# Side-chain recognition between a minibinder and a Maribacter YceI family protein

The target, a YceI family protein from Maribacter: MRHFFVFFLLSLIPSVVPAQHPGIQSGEITFTFVKKDVSGTVSDFTSTSVIDWDNMENSVIAGQVASETIKTGNFIRDFALRRSAYFDVDNYPVISFTSTKIQLNGERMSVEGNLTLKGISKPLTIVFKNDSDTLIGTATLFTSDFDITILKKSREANEVIITFTLQLD

The starting binder, a 64-residue minibinder: EEEKSEEEVIEEFERELIYYADEDDNEKIIKVLEKAIEFAKAKGKNSKDIKELEKLLEAYKKKQ

Backbone model:
Amino acid sequence: MRHFFVFFLLSLIPSVVPAQHPGIQSGEITFTFVKKDVSGTVSDFTSTSVIDWDNMENSVIAGQVASETIKTGNFIRDFALRRSAYFDVDNYPVISFTSTKIQLNGERMSVEGNLTLKGISKPLTIVFKNDSDTLIGTATLFTSDFDITILKKSREANEVIITFTLQLD
Amino acid sequence: EEEKSEEEVIEEFERELIYYADEDDNEKIIKVLEKAIEFAKAKGKNSKDIKELEKLLEAYKKKQ
């Protein structure tokens, strides 16, 4: 108690206030394989994101899901997708993304980064819209770029639209 | 004449399962699973792999 007044006076110029860097609490990742109109999910989401609320462009957005959790509403399709011709989950149990550049433009947040899928890393840009404590993002990729060919007709036949719904701390 | 590798045959089964699942062709899915089980037994695959395929076949027949 005797030190209360001394600390009060000396704290008029606080030298440090730790920045709060909450992570991403949870995430839901859904996708649609466009040509077949097949929708699905991947889960067991974990994140090592570091969010800088004061300077969002300084944040690191990073996360992963377990490839074995893929679900499309058909358990035979899901079984086949886990096998060696597709996701090969025994060899590649993790699908991951790590941001390299974040740019704010109005209500949009453009997150450039690297997606690692089936052991192949490719650039991916996710465009998020901030809705309070939620980031809702979309990205497009071609599964054949990652050695996952669903339809052999063309690269474009393997288009997937991905939706990210991330809950911030 | 070129002989398909074990890996190529397995990948063909996996692609057929996707194709027939997308077509909702139950009879073909059952046939592919039965052929995959026969192939796995003939190649001396371990009992875990065969049991997994047999569980899928049983589950799919029950779905019908």

The site centres on a helical stretch of the target that presents Phe75, Ile76, Phe79, Ala80 and Leu81, with Ala85 and Tyr86 in the following loop. Positive charges surround this nonpolar surface, among them target Lys36, Arg77, Arg82, Arg83 and Lys152. The binder meets it mainly with the first and third of its three helices.

All structures here are computer models, and every effect on binding is predicted from them, not measured. Each mutant is made from the best design so far, called the incumbent, and compared with it.

## 1. p.Arg15Trp

Predicted affinity falls sharply with p.Arg15Trp. In the starting binder, Arg15 of helix 1 lies against target Tyr86 and Lys152, despite the latter's like charge, and hydrogen-bonds to the backbone of target Thr149. The mutant cannot be placed reliably on the target. A rigid indole may be a poor substitute for arginine's flexible reach, and the starting design remains the incumbent.

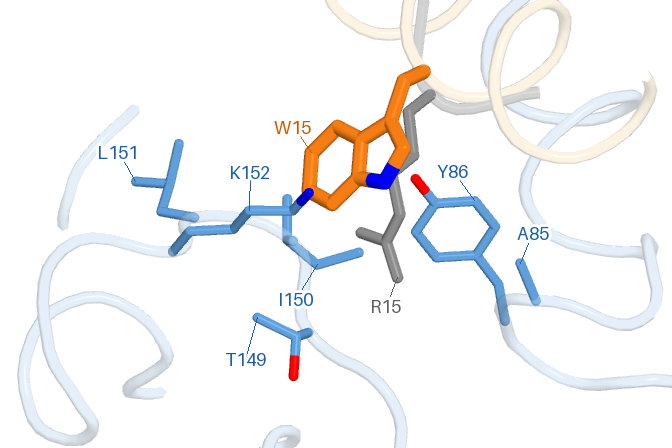
The p.Arg15Trp mutation, with the old side chain in gray, the new one in orange and target residues, including Tyr86, Thr149 and Lys152, in blue. These views use one predicted model apiece and draw its polar contacts as dashes; the text follows the consensus of the predictions, so the two can differ.

## 2. p.Glu14Val and p.Asp22Tyr

Together, p.Glu14Val and p.Asp22Tyr in helix 1 leave predicted affinity about the same. Binder Glu14 forms a salt bridge with target Arg83 and hydrogen bonds to target Ser84 and the Ala85 backbone, whereas valine simply rests against target Ala80 and Arg83. Binder Asp22 pairs with target Lys36 and Arg77; tyrosine packs against both and reaches target Phe33, Val38 and Ile150. New packing may offset the lost polar bonds. Neither mutation is kept.

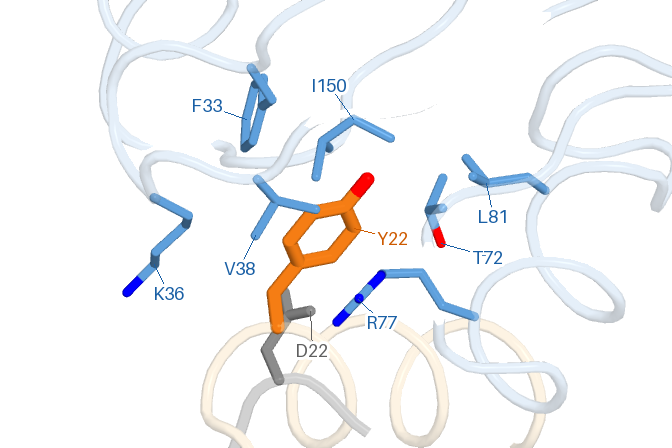
The p.Asp22Tyr mutation beside target Phe33, Lys36, Val38, Arg77 and Ile150.

## 3. p.Glu14Met and p.Ala59Ile

The combination of p.Glu14Met and p.Ala59Ile is predicted to boost binding. Binder Met14 exchanges glutamate's polar bonds for packing on target Phe79, Ala80 and Arg83, while binder Asp49 takes up a salt bridge with that arginine. Binder Arg15 gains a hydrogen bond to the backbone of target Ile150. In helix 3, Ala59 touches target Phe75, but its replacement has no consistent partner in this model. The contributions cannot be separated, and both mutations enter the incumbent.

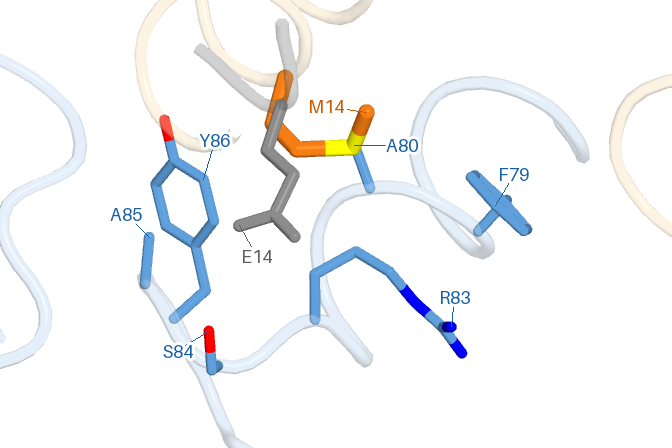
The p.Glu14Met mutation with target Phe79, Ala80, Arg83, Ser84 and Ala85.

## 4. p.Leu56Phe

Predicted affinity rises with p.Leu56Phe. In the incumbent, Leu56 of helix 3 contacts target Ile76 and Phe79. Phenylalanine keeps both and adds target Phe75, so the larger ring plausibly covers this aromatic patch more completely. The mutation is carried forward.

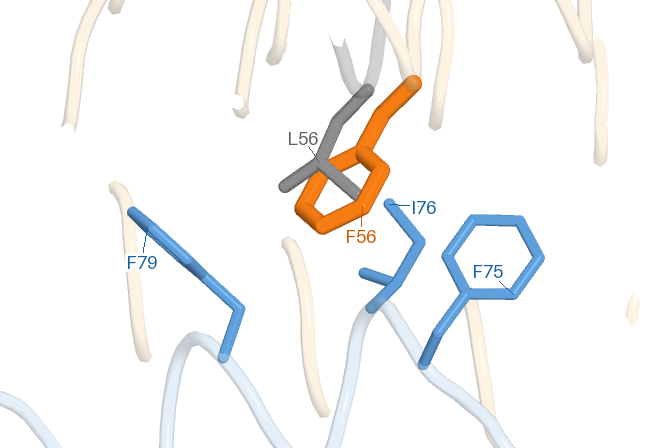
The p.Leu56Phe mutation facing target Phe75, Ile76 and Phe79.

## 5. p.Ala21Asp and p.Glu52Gln

A mutant carrying p.Ala21Asp and p.Glu52Gln shows a steep fall in predicted affinity. Ala21 of helix 1 sits against target Ile76, whereas aspartate hydrogen-bonds to target Asn74. In helix 3, Gln52 retains contact with target Phe79 but loses glutamate's salt bridge to target Arg82. The binder also shifts, and its Arg15 loses the bond to target Thr149. Either a charge beside nonpolar surface or the broken salt bridge could be responsible, and the pair is dropped.

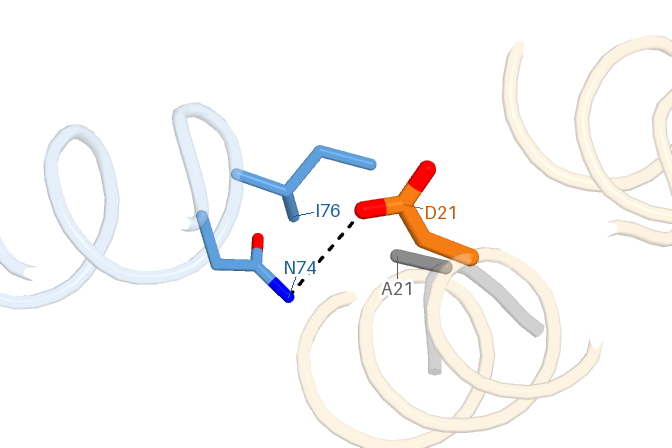
The p.Ala21Asp mutation near target Asn74 and Ile76, with the old binder superimposed on the new pose.

## 6. p.Met14Ile and p.Tyr60Phe

Combining p.Met14Ile with p.Tyr60Phe is predicted to be very harmful. Both new residues keep their predecessors' partners: target Phe79, Ala80 and Arg83 for Ile14, and target Phe75 and Ile76 for Phe60 in helix 3. Elsewhere, binder Asp22 and Leu33 lose their packing on target Lys36 and Ile76, respectively. These small differences do not readily explain so large an effect. Neither mutation is retained.

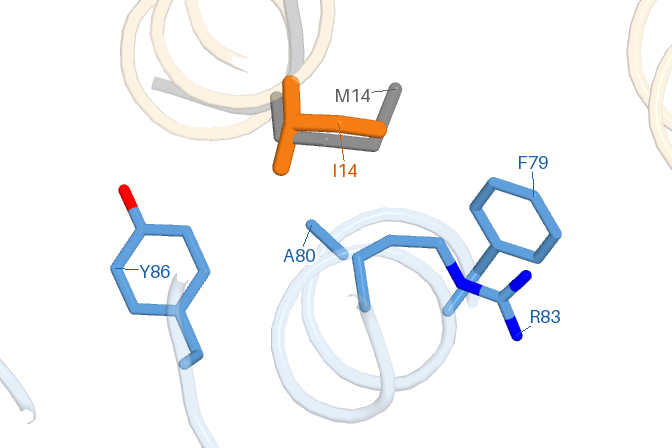
The p.Met14Ile mutation among target Phe79, Ala80, Arg83 and Tyr86.

## 7. p.Asn26Asp

The p.Asn26Asp mutation is predicted to be harmless, with no gain either. Neither residue at this helix 2 position maintains contact with the target, which probably explains why the added charge matters little. The incumbent stands.

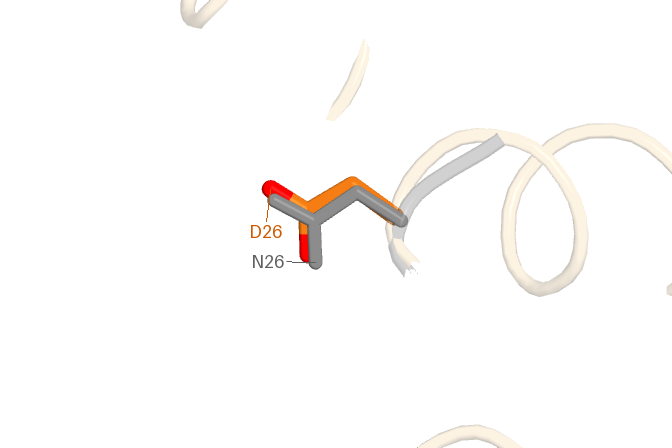
The p.Asn26Asp mutation, with no target residue near enough to draw.

## 8. p.Glu52Gln

On its own, p.Glu52Gln leaves predicted affinity essentially unchanged and is not adopted. Contact with target Phe79 again survives while the salt bridge to target Arg82 goes, and target Lys36 switches from binder Asp22 to Glu23. The Arg82 bridge thus appears dispensable, which points to p.Ala21Asp as the likely source of harm in mutant 5.

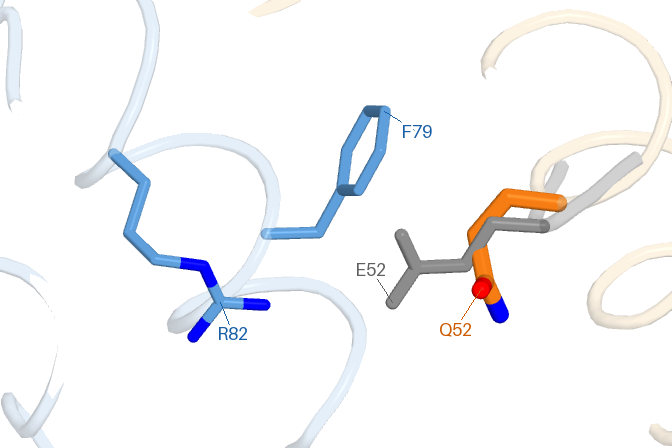
The p.Glu52Gln mutation beside target Phe79 and Arg82.

## 9. p.Glu3Gly and p.Glu27Lys

Predicted affinity holds steady with p.Glu3Gly and p.Glu27Lys. Binder position 3 lies in a loop near the amino terminus and position 27 in helix 2, and neither engages the target consistently before or after. Added flexibility and a reversed charge seem tolerated there, but are not carried forward.

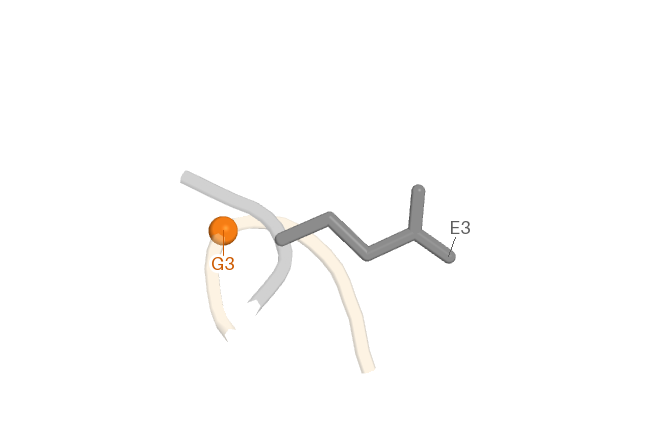
The p.Glu3Gly mutation, too far from the target for any of its residues to appear.

## 10. p.Glu52Asp

Shortening the side chain through p.Glu52Asp is predicted to be harmless. Aspartate still touches target Phe79 but, despite its charge, does not pair with target Arg82 as glutamate does. This echoes the glutamine result, and the incumbent keeps Glu52.

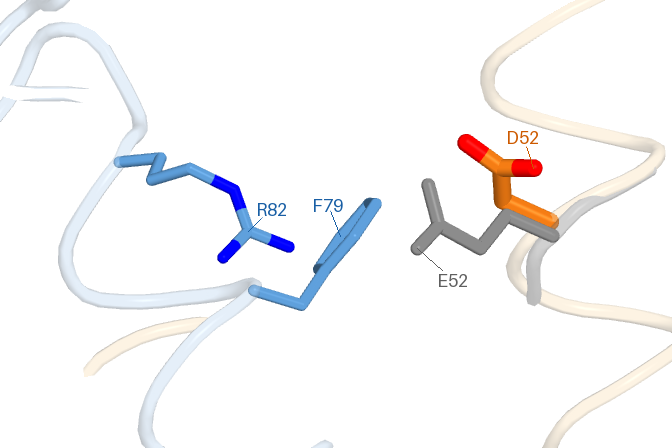
The p.Glu52Asp mutation with target Phe79 and Arg82.

## 11. p.Met14Gln

With p.Met14Gln, predicted affinity stays about level. Glutamine gives up methionine's packing on target Phe79 and Ala80, stays against target Arg83, and hydrogen-bonds to target Ser84 and the Ala85 backbone. Binder Arg15 loses its bonds to the target backbone but gains contact with target Tyr86. This edge of the site apparently accepts either polar bonding or nonpolar packing. Met14 stays.

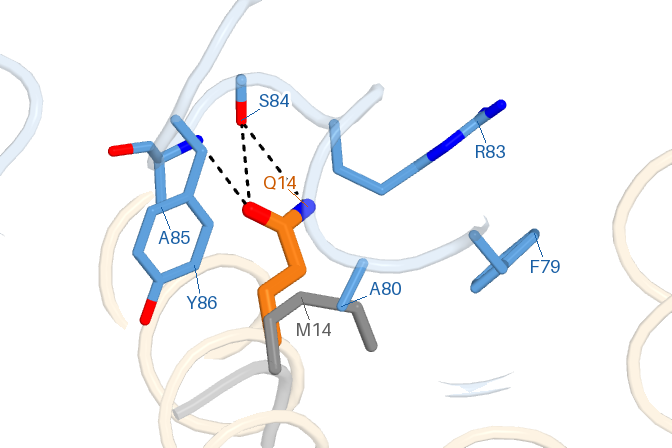
The p.Met14Gln mutation alongside target Phe79, Ala80, Arg83, Ser84 and Ala85.

## 12. p.Ile18Asp

The p.Ile18Asp mutation is predicted to diminish binding severely. Ile18 of helix 1 nestles among target Arg77, Ala80, Leu81 and Tyr86, and with aspartate no dependable binding arrangement emerges. A short, charged side chain would probably pay heavily for shedding water in this largely nonpolar recess while filling it poorly. Isoleucine is retained.

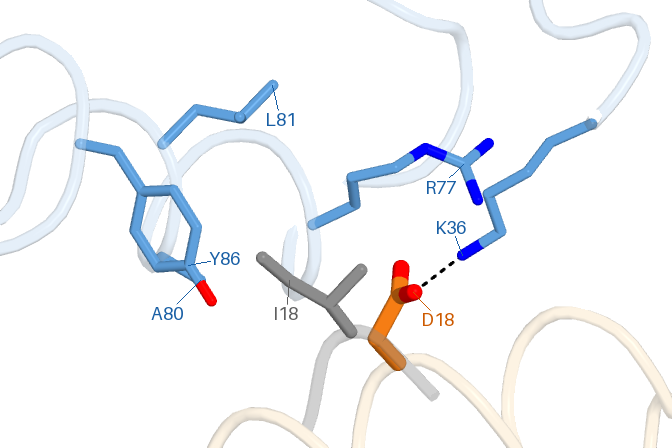
The p.Ile18Asp mutation with target Arg77, Ala80, Leu81 and Tyr86.

## 13. p.Ala21Met and p.Glu23Lys

Predicted affinity falls far when p.Ala21Met accompanies p.Glu23Lys. In helix 1 of the incumbent, Ala21 touches target Ile76 and Glu23 has no lasting partner. The mutant's placement is too uncertain to assign contacts. Methionine may be too long for the space, or lysine may be repelled by target Lys36. Both are discarded.

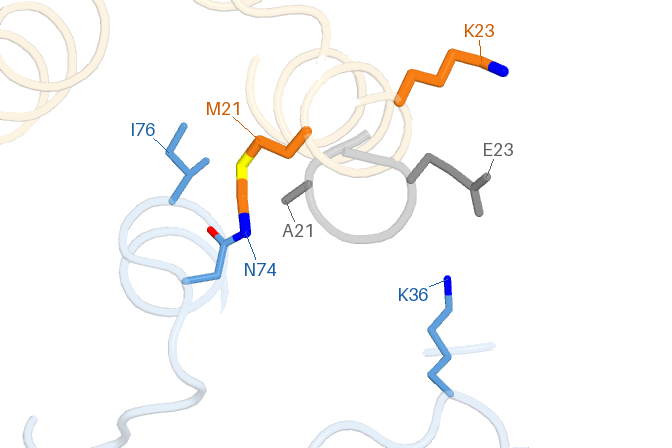
The p.Ala21Met and p.Glu23Lys mutations with target Lys36, Asn74 and Ile76.

## 14. p.Ala21Val and p.Ile29Leu

The pairing of p.Ala21Val and p.Ile29Leu is predicted to be helpful. Valine extends alanine's contact with target Ile76 to target Asn74 and Arg77. In helix 2, Leu29 reaches target Ile76, which the incumbent's Ile29 does not reliably do, although binder Leu33 loses that contact. Binder Tyr60 gains a hydrogen bond to target Asn74, and binder Glu23 replaces Asp22 opposite target Lys36. A closer fit around target Ile76 is a plausible joint explanation, and this mutant becomes the incumbent.

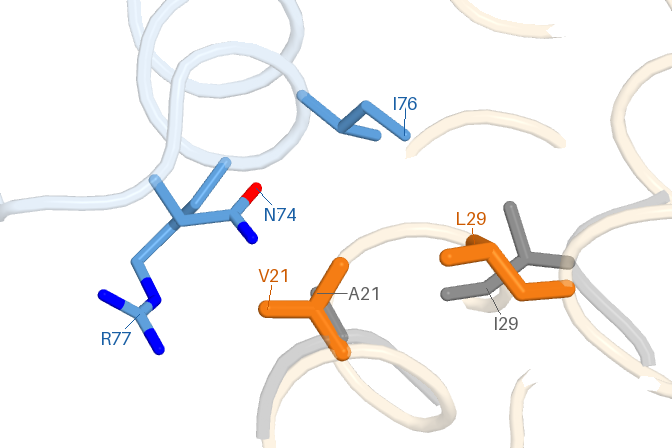
The p.Ala21Val and p.Ile29Leu mutations beside target Asn74, Ile76 and Arg77.

## 15. p.Ile18Tyr

Introducing p.Ile18Tyr is predicted to diminish binding. Tyrosine keeps isoleucine's contacts with target Arg77, Leu81 and Tyr86 but trades target Ala80 for Ile150. Binder Arg15 loses its bond to the target Ile150 backbone and its packing on target Lys152. Taken with the aspartate result, this suggests that the recess suits a compact nonpolar side chain. Ile18 remains.

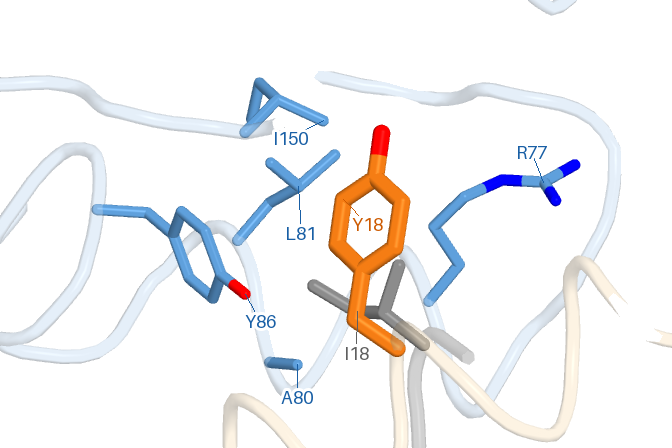
The p.Ile18Tyr mutation among target Arg77, Ala80, Leu81, Tyr86 and Ile150.

## 16. p.Glu52Lys

The charge reversal p.Glu52Lys is predicted to be harmless. Lysine forfeits the salt bridge to target Arg82 but lies against target Phe79, as does every residue tried here. Charge seems to count for little at this position, and the incumbent is unchanged.

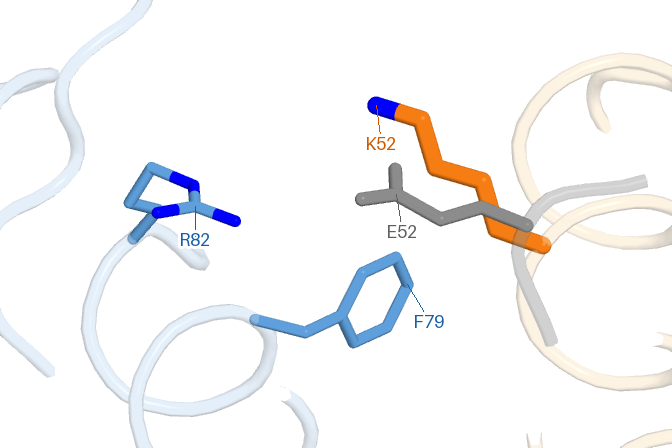
The p.Glu52Lys mutation next to target Phe79 and Arg82.

## 17. p.Glu11Phe and p.Leu53Lys

Jointly, p.Glu11Phe and p.Leu53Lys are predicted to be strongly harmful. In helix 1, Phe11 keeps glutamate's contact with target Ala85 and adds target Tyr86, while binder Arg15 loses its bond to target Thr149. In helix 3, Lys53 meets target Phe79 as leucine does. The ring may disturb binder Arg15, or the lysine may bring charge into nonpolar surroundings, but neither is tested alone. The pair is not kept.

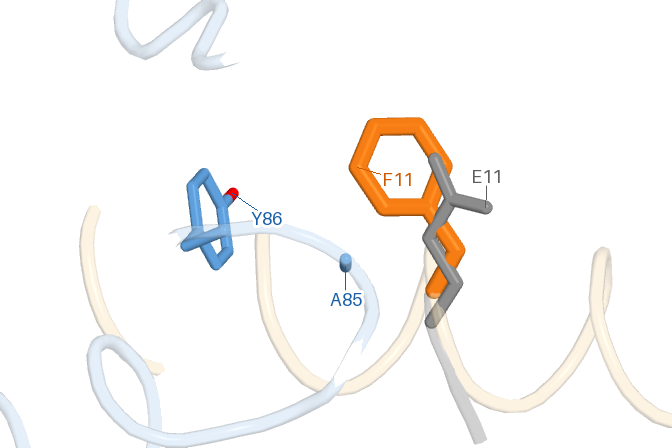
The p.Glu11Phe mutation beside target Ala85 and Tyr86.

## The resulting design and what the target asks of a binder

The best design overall is mutant 14: EEEKSEEEVIEEFMRELIYYVDEDDNEKLIKVLEKAIEFAKAKGKNSKDIKELEKFLEIYKKKQ

It carries p.Glu14Met, p.Ala21Val, p.Ile29Leu, p.Leu56Phe and p.Ala59Ile. Its predicted affinity is far above that of the starting binder, and its interface is modelled with confidence.

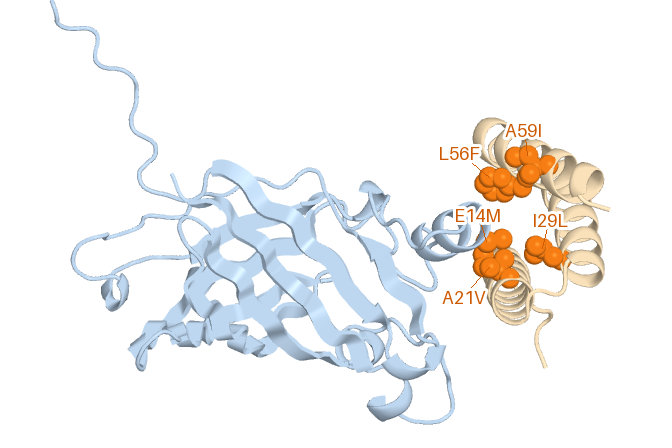
The final complex, with the target in pale blue, the binder in pale orange and side chains that differ from the start as orange spheres.

The predictions favor close nonpolar coverage of target Phe75, Ile76 and Phe79. An aromatic ring at binder position 56 spans this patch and is the only gain traced to a single mutation. Binder Leu17, Leu29, Leu53, Tyr60 and, in the final model, Ile59 complete the cover. Along helix 1, the predictions favor arginine at 15, within reach of the target backbone at Thr149 and Ile150, a compact aliphatic residue at 18, and a small nonpolar one such as valine at 21.

There is more freedom at binder position 14, where methionine and glutamine fare alike, and at 52, which accepts acidic, neutral or basic side chains. The models argue against tryptophan at 15, aspartate or tyrosine at 18, and probably aspartate at 21. They also disfavor the binder pairs Ile14 with Phe60, Met21 with Lys23, and Phe11 with Lys53, although the blame within each pair is unresolved.